The target is holo-[acyl-carrier-protein] synthase from Verrucomicrobiae, the enzyme that attaches phosphopantetheine to acyl carrier protein. The site is an exposed helix and its neighbouring loops, and the binder is a nanobody.

Target sequence: MIFGTGIDIIDVARIGRVHSRWGEKFLNKFLRPDEIKYCQQQADPSPSIAARFAGKEAVSKAFGTGIGEKLNWHDLEIVHHERGRPMVRLHGKAKVLLMELGGKSVHISLSHSDGQAAAMAVLEG

Starting nanobody: QVQLVETGGGLVQAGGSLRLSCVASGGTSSIQSVGWFRQAPGKERDFVAGINLRSSNTYYQDSVKGRFTISRDNAKNTVYLQMNSLKPEDTAVYYCKAYPPNYRRPILLSGVWGRGTLVTVSS

Computed backbone of the complex, before any changes:
């Protein structure tokens, strides 16, 4: 059963400008260390950074909370399966929130172009 | 009103086992999920494990996965937490919390807490 859905779209260039200005200070606000490593291994990290921002926003919408007291940026981790399929790993408060909502799992899909990154999330229960 | 009573706490040596029980009474048909939480001295209450009574989905924090098992007996309105391979860091007051169905209210903070049962794991 689908308990919630979320979608988010973000401008890659905007992410790139903020990253250029603030560096790892910006990344540390919403990415976990392994996510930062992944993004920095890309020739152009901006699309991967933007996709993860959009991904975490989409997941927060699928939970119905947004990012805040019940769900923080670092409670979510975007990881890639062996075939490159993106998945979300839940930590800390996100595990509690999943149980409180009676959810089973969260699914994501990520996409980006030169200009935009998009993400969708489905809360399954 | 739903009421919850935890039992089964006590003193156990490291490596030992305990089984906690959370017995529900009053209005139990309105319970969707039961969670176990623990609070060590000077710490916040931390999630341990949970079960959805309708779907049988289970949830575990990483620190207890593989050592703790949550289960239920619907006939007795009881949820169990089997705790194996106990460590001194598992020492805490353990609480159960009951949650009503939450399908139309995705954030429902209200729930019913038990009074807690002390688990002490000696080294």
């Amino acid at each position: 059963m689908i308990f919630g859905t979320g979608i988010d779209i973000i401008d890659v260039a905007r992410i790139g400008r903020v990253h250029s200005r603030w560096g790892e200070k910006f990344l540390n606000k919403f990415l976990r260390p392994d996510e930062i490593k992944y993004c920095q291994q890309q020739a152009d990290p901006s699309p991967s950074i933007a996709a993860r921002f959009a991904g975490k926003e989409a997941v927060s919408k699928a939970f119905g909370t947004g990012i805040g007291e019940k769900l923080n940026w670092h409670d979510l981790e975007i990881v890639h399966h062996e075939r490159g399929r993106p998945m979300v790993r839940l930590h800390g408060k996100a595990k509690v929130l999943l149980m409180e909502l009676g959810g089973k799992s969260v699914h994501i899909s990520l996409s980006h172009s030169d200009g935009q990154a998009a993400a969708m999330a489905v809360l399954e229960g | 009103q739903v009421q919850l009573v935890e039992t089964g706490g006590g003193l156990v040596q490291a490596g030992g086992s305990l089984r906690l029980s959370c017995v529900a009474s009053g209005g139990t048909s309105s319970i969707q999920s039961v969670g176990w939480f623990r609070q060590a001295p000077g710490k916040e209450r931390d999630f341990v494990a949970g079960i959805n009574l309708r779907s049988s989905n289970t949830y575990y924090q990483d620190s207890v996965k593989g050592r703790f098992t949550i289960s239920r007996d619907n006939a007795k309105n009881t949820v169990y937490l089997q705790m194996n391979s106990l460590k001194p860091e598992d020492t805490a007051v353990y609480y159960c919390k009951a949650y009503p169905p939450n399908y139309r209210r995705p954030i429902l903070l209200s729930g019913v807490w038990g009074r807690g049962t002390l688990v002490t794991v000696s080294s």

All structures and outcomes here are computed, not measured. Numbering is sequential along each chain and follows no antibody scheme.

At the start, the binder's framework residue Phe47 rests on target Val96 and Met99, while its Tyr60 backbone and Asp62 engage target Lys95. CDR2 and CDR3 supply further contacts. Every mutation is in the binder, and each mutant is built on and compared with the template, the best design so far.

Mutant p.Tyr59His + p.Tyr99Val + p.Leu109Pro alters both loops. In CDR2, Tyr59 lies against target Leu98, Met99 and Gly103 and hydrogen-bonds to the Gly103 backbone. In CDR3, Tyr99 covers target Met99 and Glu100, hydrogen-bonding to the latter, and Leu109 meets target Lys70. According to the structural model, the combination decreases binding. No reliable pose emerges, and the loss cannot be assigned to any one mutation.

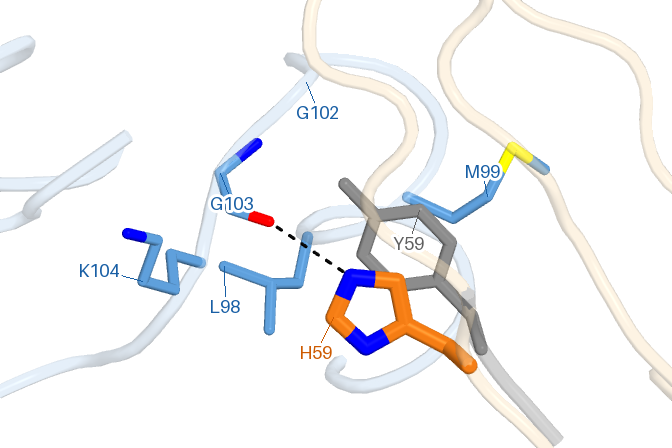
Close-up of p.Tyr59His near target Leu98, Met99 and Gly103, with the old side chain gray, the new one orange and target residues blue. The close-ups each come from a single predicted structure, whose polar contacts are dashed; the text follows the consensus of the predictions, so the two can differ.

Mutant p.Tyr59Asp puts a short acid in place of the ring lying on target Leu98 and Met99. According to the prediction, this makes the binder worse at holding the target. Its placement is uncertain, but aspartate probably cannot cover those hydrophobic side chains and would be costly to bury.

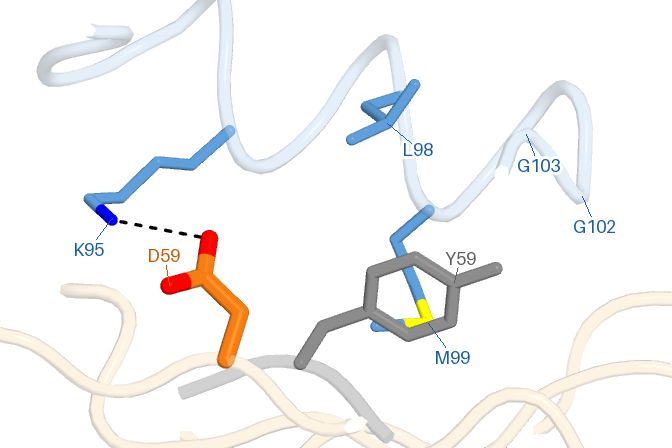
Mutation p.Tyr59Asp beside target Lys95, Leu98, Met99 and Gly103.

Under evaluation next is p.Val34Lys in CDR1, where valine only grazes target Met99. The result is a looser predicted binder than the template, with no dependable pose. So faint a contact explains little; lysine may instead disturb the nanobody's own packing.

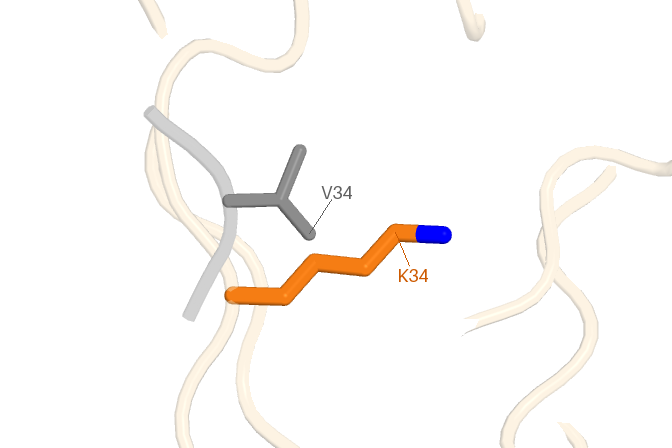
Mutation p.Val34Lys, with no target residue close enough to draw.

Mutant p.Gln32Phe replaces a CDR1 glutamine that brushes target Glu100 and Gly102. Once it is in the sequence, affinity is expected to be about the same, and the template stays. The ring finds no lasting partner, and binder Tyr99 loses its hydrogen bond to target Glu100, suggesting that this bond matters little.

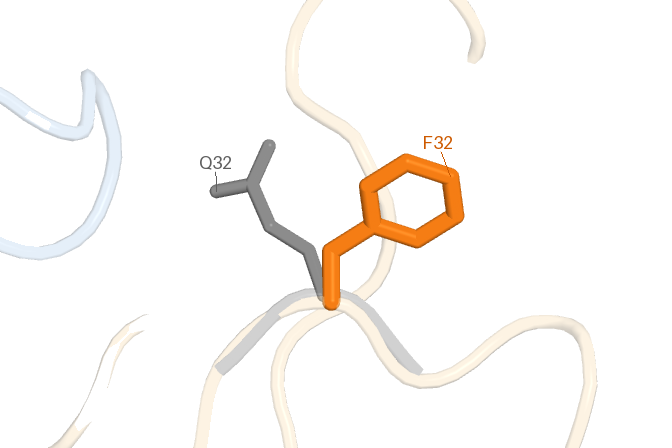
Mutation p.Gln32Phe, with the old binder laid onto the new pose and no target residue in range.

Mutant p.Tyr59Phe removes just the hydroxyl from the tyrosine that bonds to the backbone of target Gly103. In the structural model, this decreases binding. The complex is no longer confidently placed, which suggests that the ring alone is insufficient and that the hydroxyl anchors CDR2.

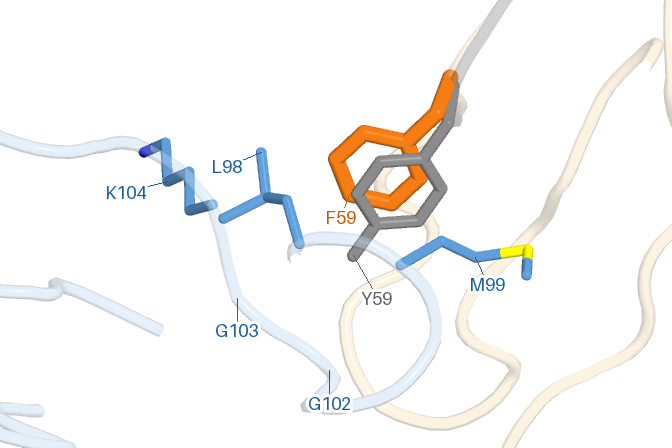
Mutation p.Tyr59Phe laid onto the template's pose, near target Leu98, Met99 and Gly103.

Mutant p.Pro100Ile + p.Ser110Thr + p.Gly111Ala changes CDR3 residues that have no stable contact with the target. The prediction is a binder less able to hold on, with no trustworthy pose. Contacts do not explain this, though replacing proline and glycine could reshape the loop.

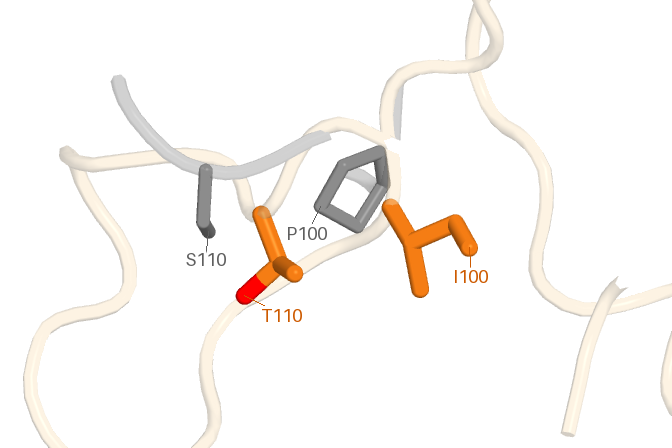
Mutations p.Pro100Ile + p.Ser110Thr laid onto the template's pose, with no target residue in range.

The mutation evaluated next is p.Gly111Asp, alone at one of those non-contacting positions. It gives a looser computed binder than the template, again without a settled pose. Both mutants that replace Gly111 lose ground, so the loop may need glycine's small size or backbone freedom.

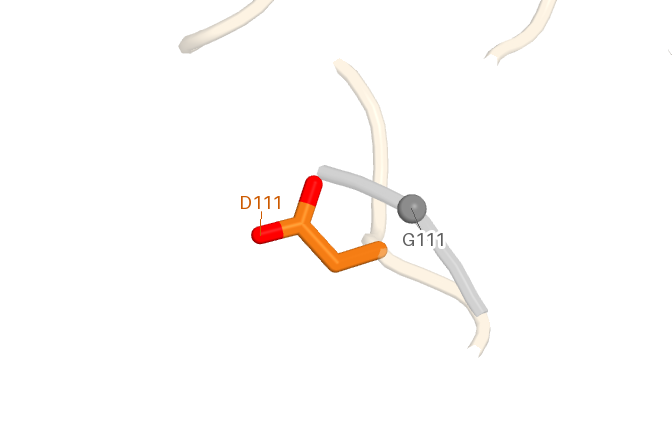
Mutation p.Gly111Asp laid onto the template's pose, with no target residue nearby.

Mutant p.Ser33Tyr + p.Gly50Gln enlarges small residues in CDR1 and CDR2, each lightly touching target Met99. With both in the sequence, predicted affinity is lower. No convincing complex forms; either larger side chain might crowd the space that the methionine occupies.

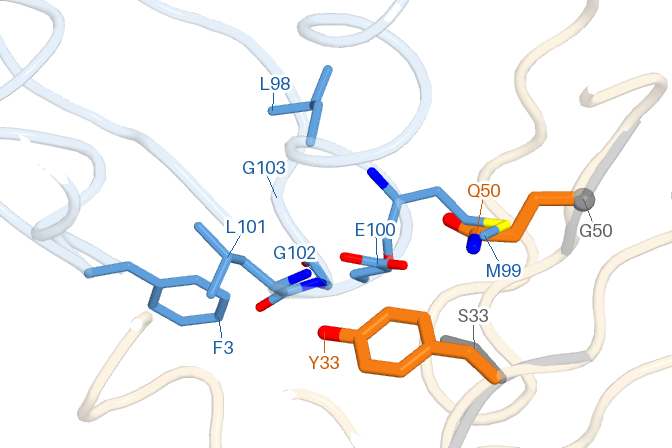
Mutations p.Ser33Tyr + p.Gly50Gln laid onto the template's pose, with target Phe3 and Leu98 through Gly103.

Mutant p.Tyr99His changes the CDR3 ring that covers target Met99 and Glu100. According to the structural model, it decreases binding. The pose is unresolved, but a smaller, more polar ring plausibly makes a poorer cover for methionine.

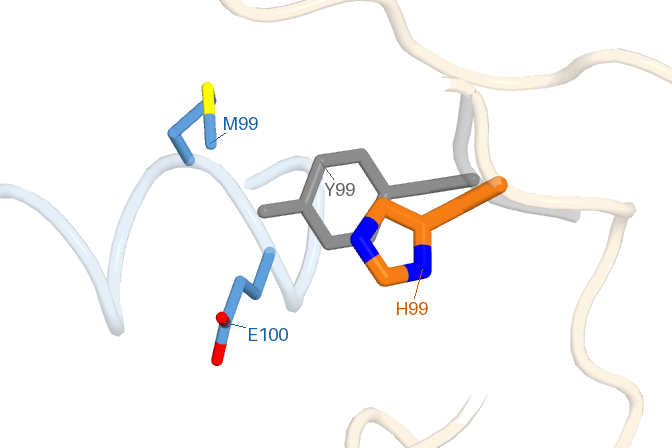
Mutation p.Tyr99His laid onto the template's pose, beside target Met99 and Glu100.

Mutant p.Leu109Ser swaps the leucine resting on target Lys70 for a small polar residue. According to the prediction, the binder becomes better at holding the target, and this mutant is the new template. Serine makes no persistent target contact, so the interface does not explain the gain. It may suit an exposed position or let CDR3 settle differently.

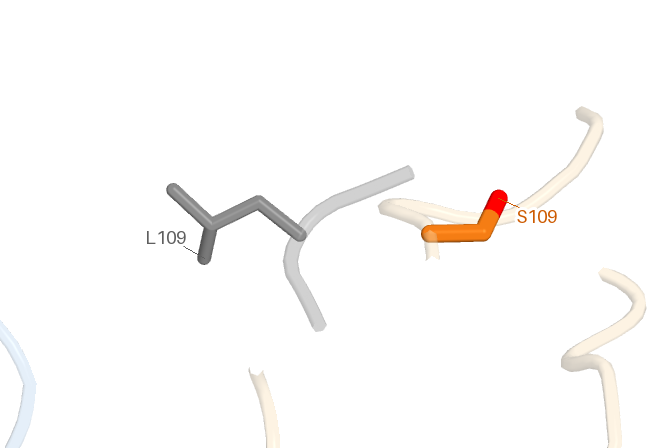
Mutation p.Leu109Ser, with the old binder laid onto the new pose and no target residue in range.

Now under evaluation is p.Asn57Ile in CDR2, where asparagine skims target Gly103 and Lys104. The result is a tighter predicted binder and becomes the template. Isoleucine leans on target Lys104, probably using the hydrocarbon stretch of the lysine as a nonpolar surface.

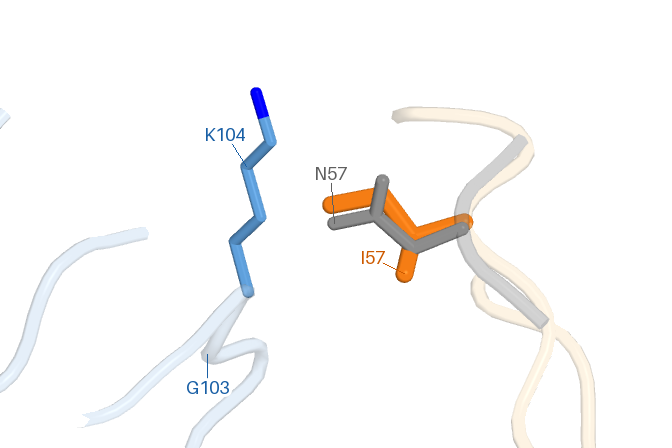
Mutation p.Asn57Ile beside target Gly103 and Lys104.

Mutant p.Tyr99Phe takes the hydroxyl from a tyrosine that, in this template, lies on target Met99 and Glu100 without a hydrogen bond. Once it is in place, expected affinity is essentially unchanged, and the template keeps tyrosine. Phenylalanine makes the same contacts. Taken with the histidine result, this points to a need for a large hydrophobic ring, with the hydroxyl optional.

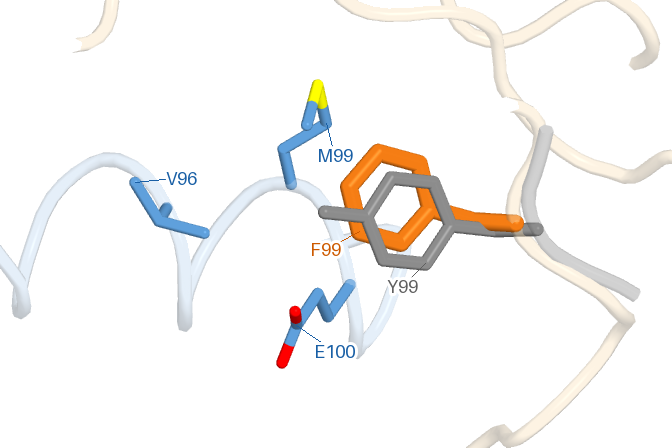
Mutation p.Tyr99Phe with target Val96, Met99 and Glu100.

Mutant p.Gln32Asn + p.Tyr99Phe + p.Ile107Lys combines that ring swap with changes at Gln32, which grazes target Met99, Glu100 and Gly102, and at CDR3 Ile107, which grazes target Lys70. According to the structural model, the set increases binding, and all three enter the template. Asn32 hydrogen-bonds to the backbone of target Glu100, Phe99 also reaches target Val96, and the Lys107 backbone bonds to target Lys70. Elsewhere, binder Ser33 settles against target Met99, while binder Asn52 bonds to that residue's backbone and meets target Gly102. Closer seating of the loops is a likely reason, though no single mutation can be credited.

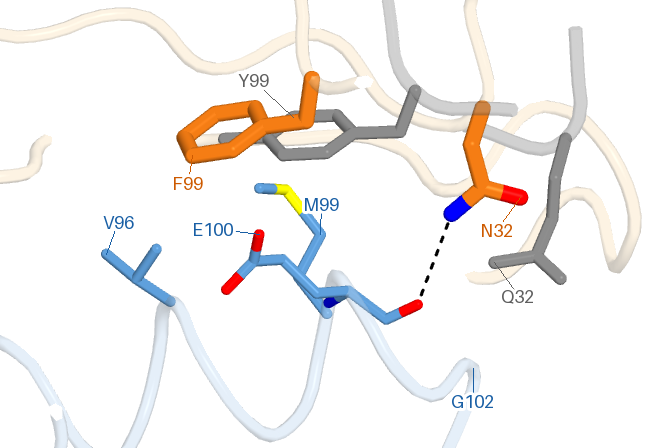
Mutations p.Gln32Asn + p.Tyr99Phe with target Val96, Met99, Glu100 and Gly102.

Mutant p.Ser33Ala + p.Ser55Asn replaces the serine against target Met99 and a CDR2 serine that just reaches target Gly102. The prediction is a better hold on the target, and both are carried forward. Ala33 keeps the methionine contact, and Asn55 hydrogen-bonds to the backbone of target Gly102. The gain could come from the less polar contact, the added bond or both.

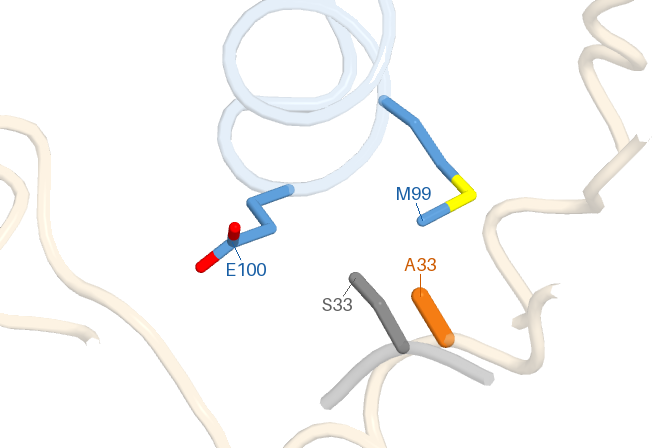
Mutation p.Ser33Ala beside target Met99 and Glu100.

With p.Tyr59Gly, what is evaluated is removal of the side chain that covers target Leu98 and Met99 and bonds to Gly103. The mutant is a far looser predicted binder than the template, which is retained. Glycine hardly reaches target Met99, and the contacts of binder Phe47 with target Met99 and binder Pro106 with target Thr65 disappear. Binder Asn52 gains a bond to the backbone of target Glu100, and Ile57 meets target Gly102, but these apparently cannot replace the tyrosine anchor.

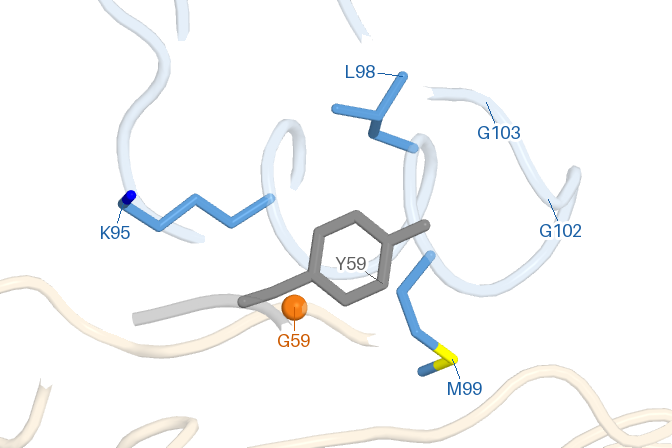
Mutation p.Tyr59Gly near target Lys95, Leu98, Met99 and Gly103.

The best design overall carries p.Gln32Asn + p.Ser33Ala + p.Ser55Asn + p.Asn57Ile + p.Tyr99Phe + p.Ile107Lys + p.Leu109Ser. It is predicted to bind far better than the starting nanobody, and its interface is modelled with confidence.

Final sequence: QVQLVETGGGLVQAGGSLRLSCVASGGTSSINAVGWFRQAPGKERDFVAGINLRNSITYYQDSVKGRFTISRDNAKNTVYLQMNSLKPEDTAVYYCKAFPPNYRRPKLSSGVWGRGTLVTVSS

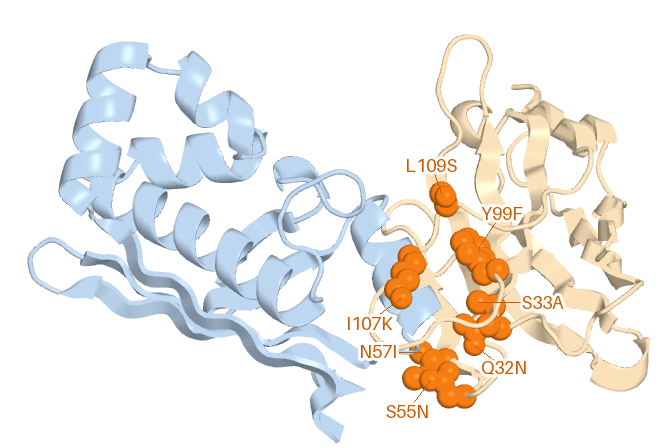
The whole final complex, with the target pale blue, the binder pale orange and side chains that differ from the start as orange spheres.

The predictions favor a binder that surrounds target Val96, Leu98 and Met99 with nonpolar surface, supplied here by Ala33, Phe37, Phe47, Tyr59 and Phe99. Binder position 59 calls for tyrosine, apparently for both its ring and its bond to target Gly103, whereas position 99 accepts tyrosine or phenylalanine. Around this core, the favored design uses asparagines at 32, 52 and 55 to bond to the target backbone at the helix end. Its Ile57 offers a nonpolar partner near target Lys104, and its Asp62 forms salt bridges with target Arg89 and Lys95. Serine is preferred to leucine at binder position 109. The predictions argue against replacing binder Tyr59, or introducing histidine at 99, lysine at 34 or aspartate at 111. They also disfavor enlarging binder positions 33 and 50 together, where target Met99 probably needs the room.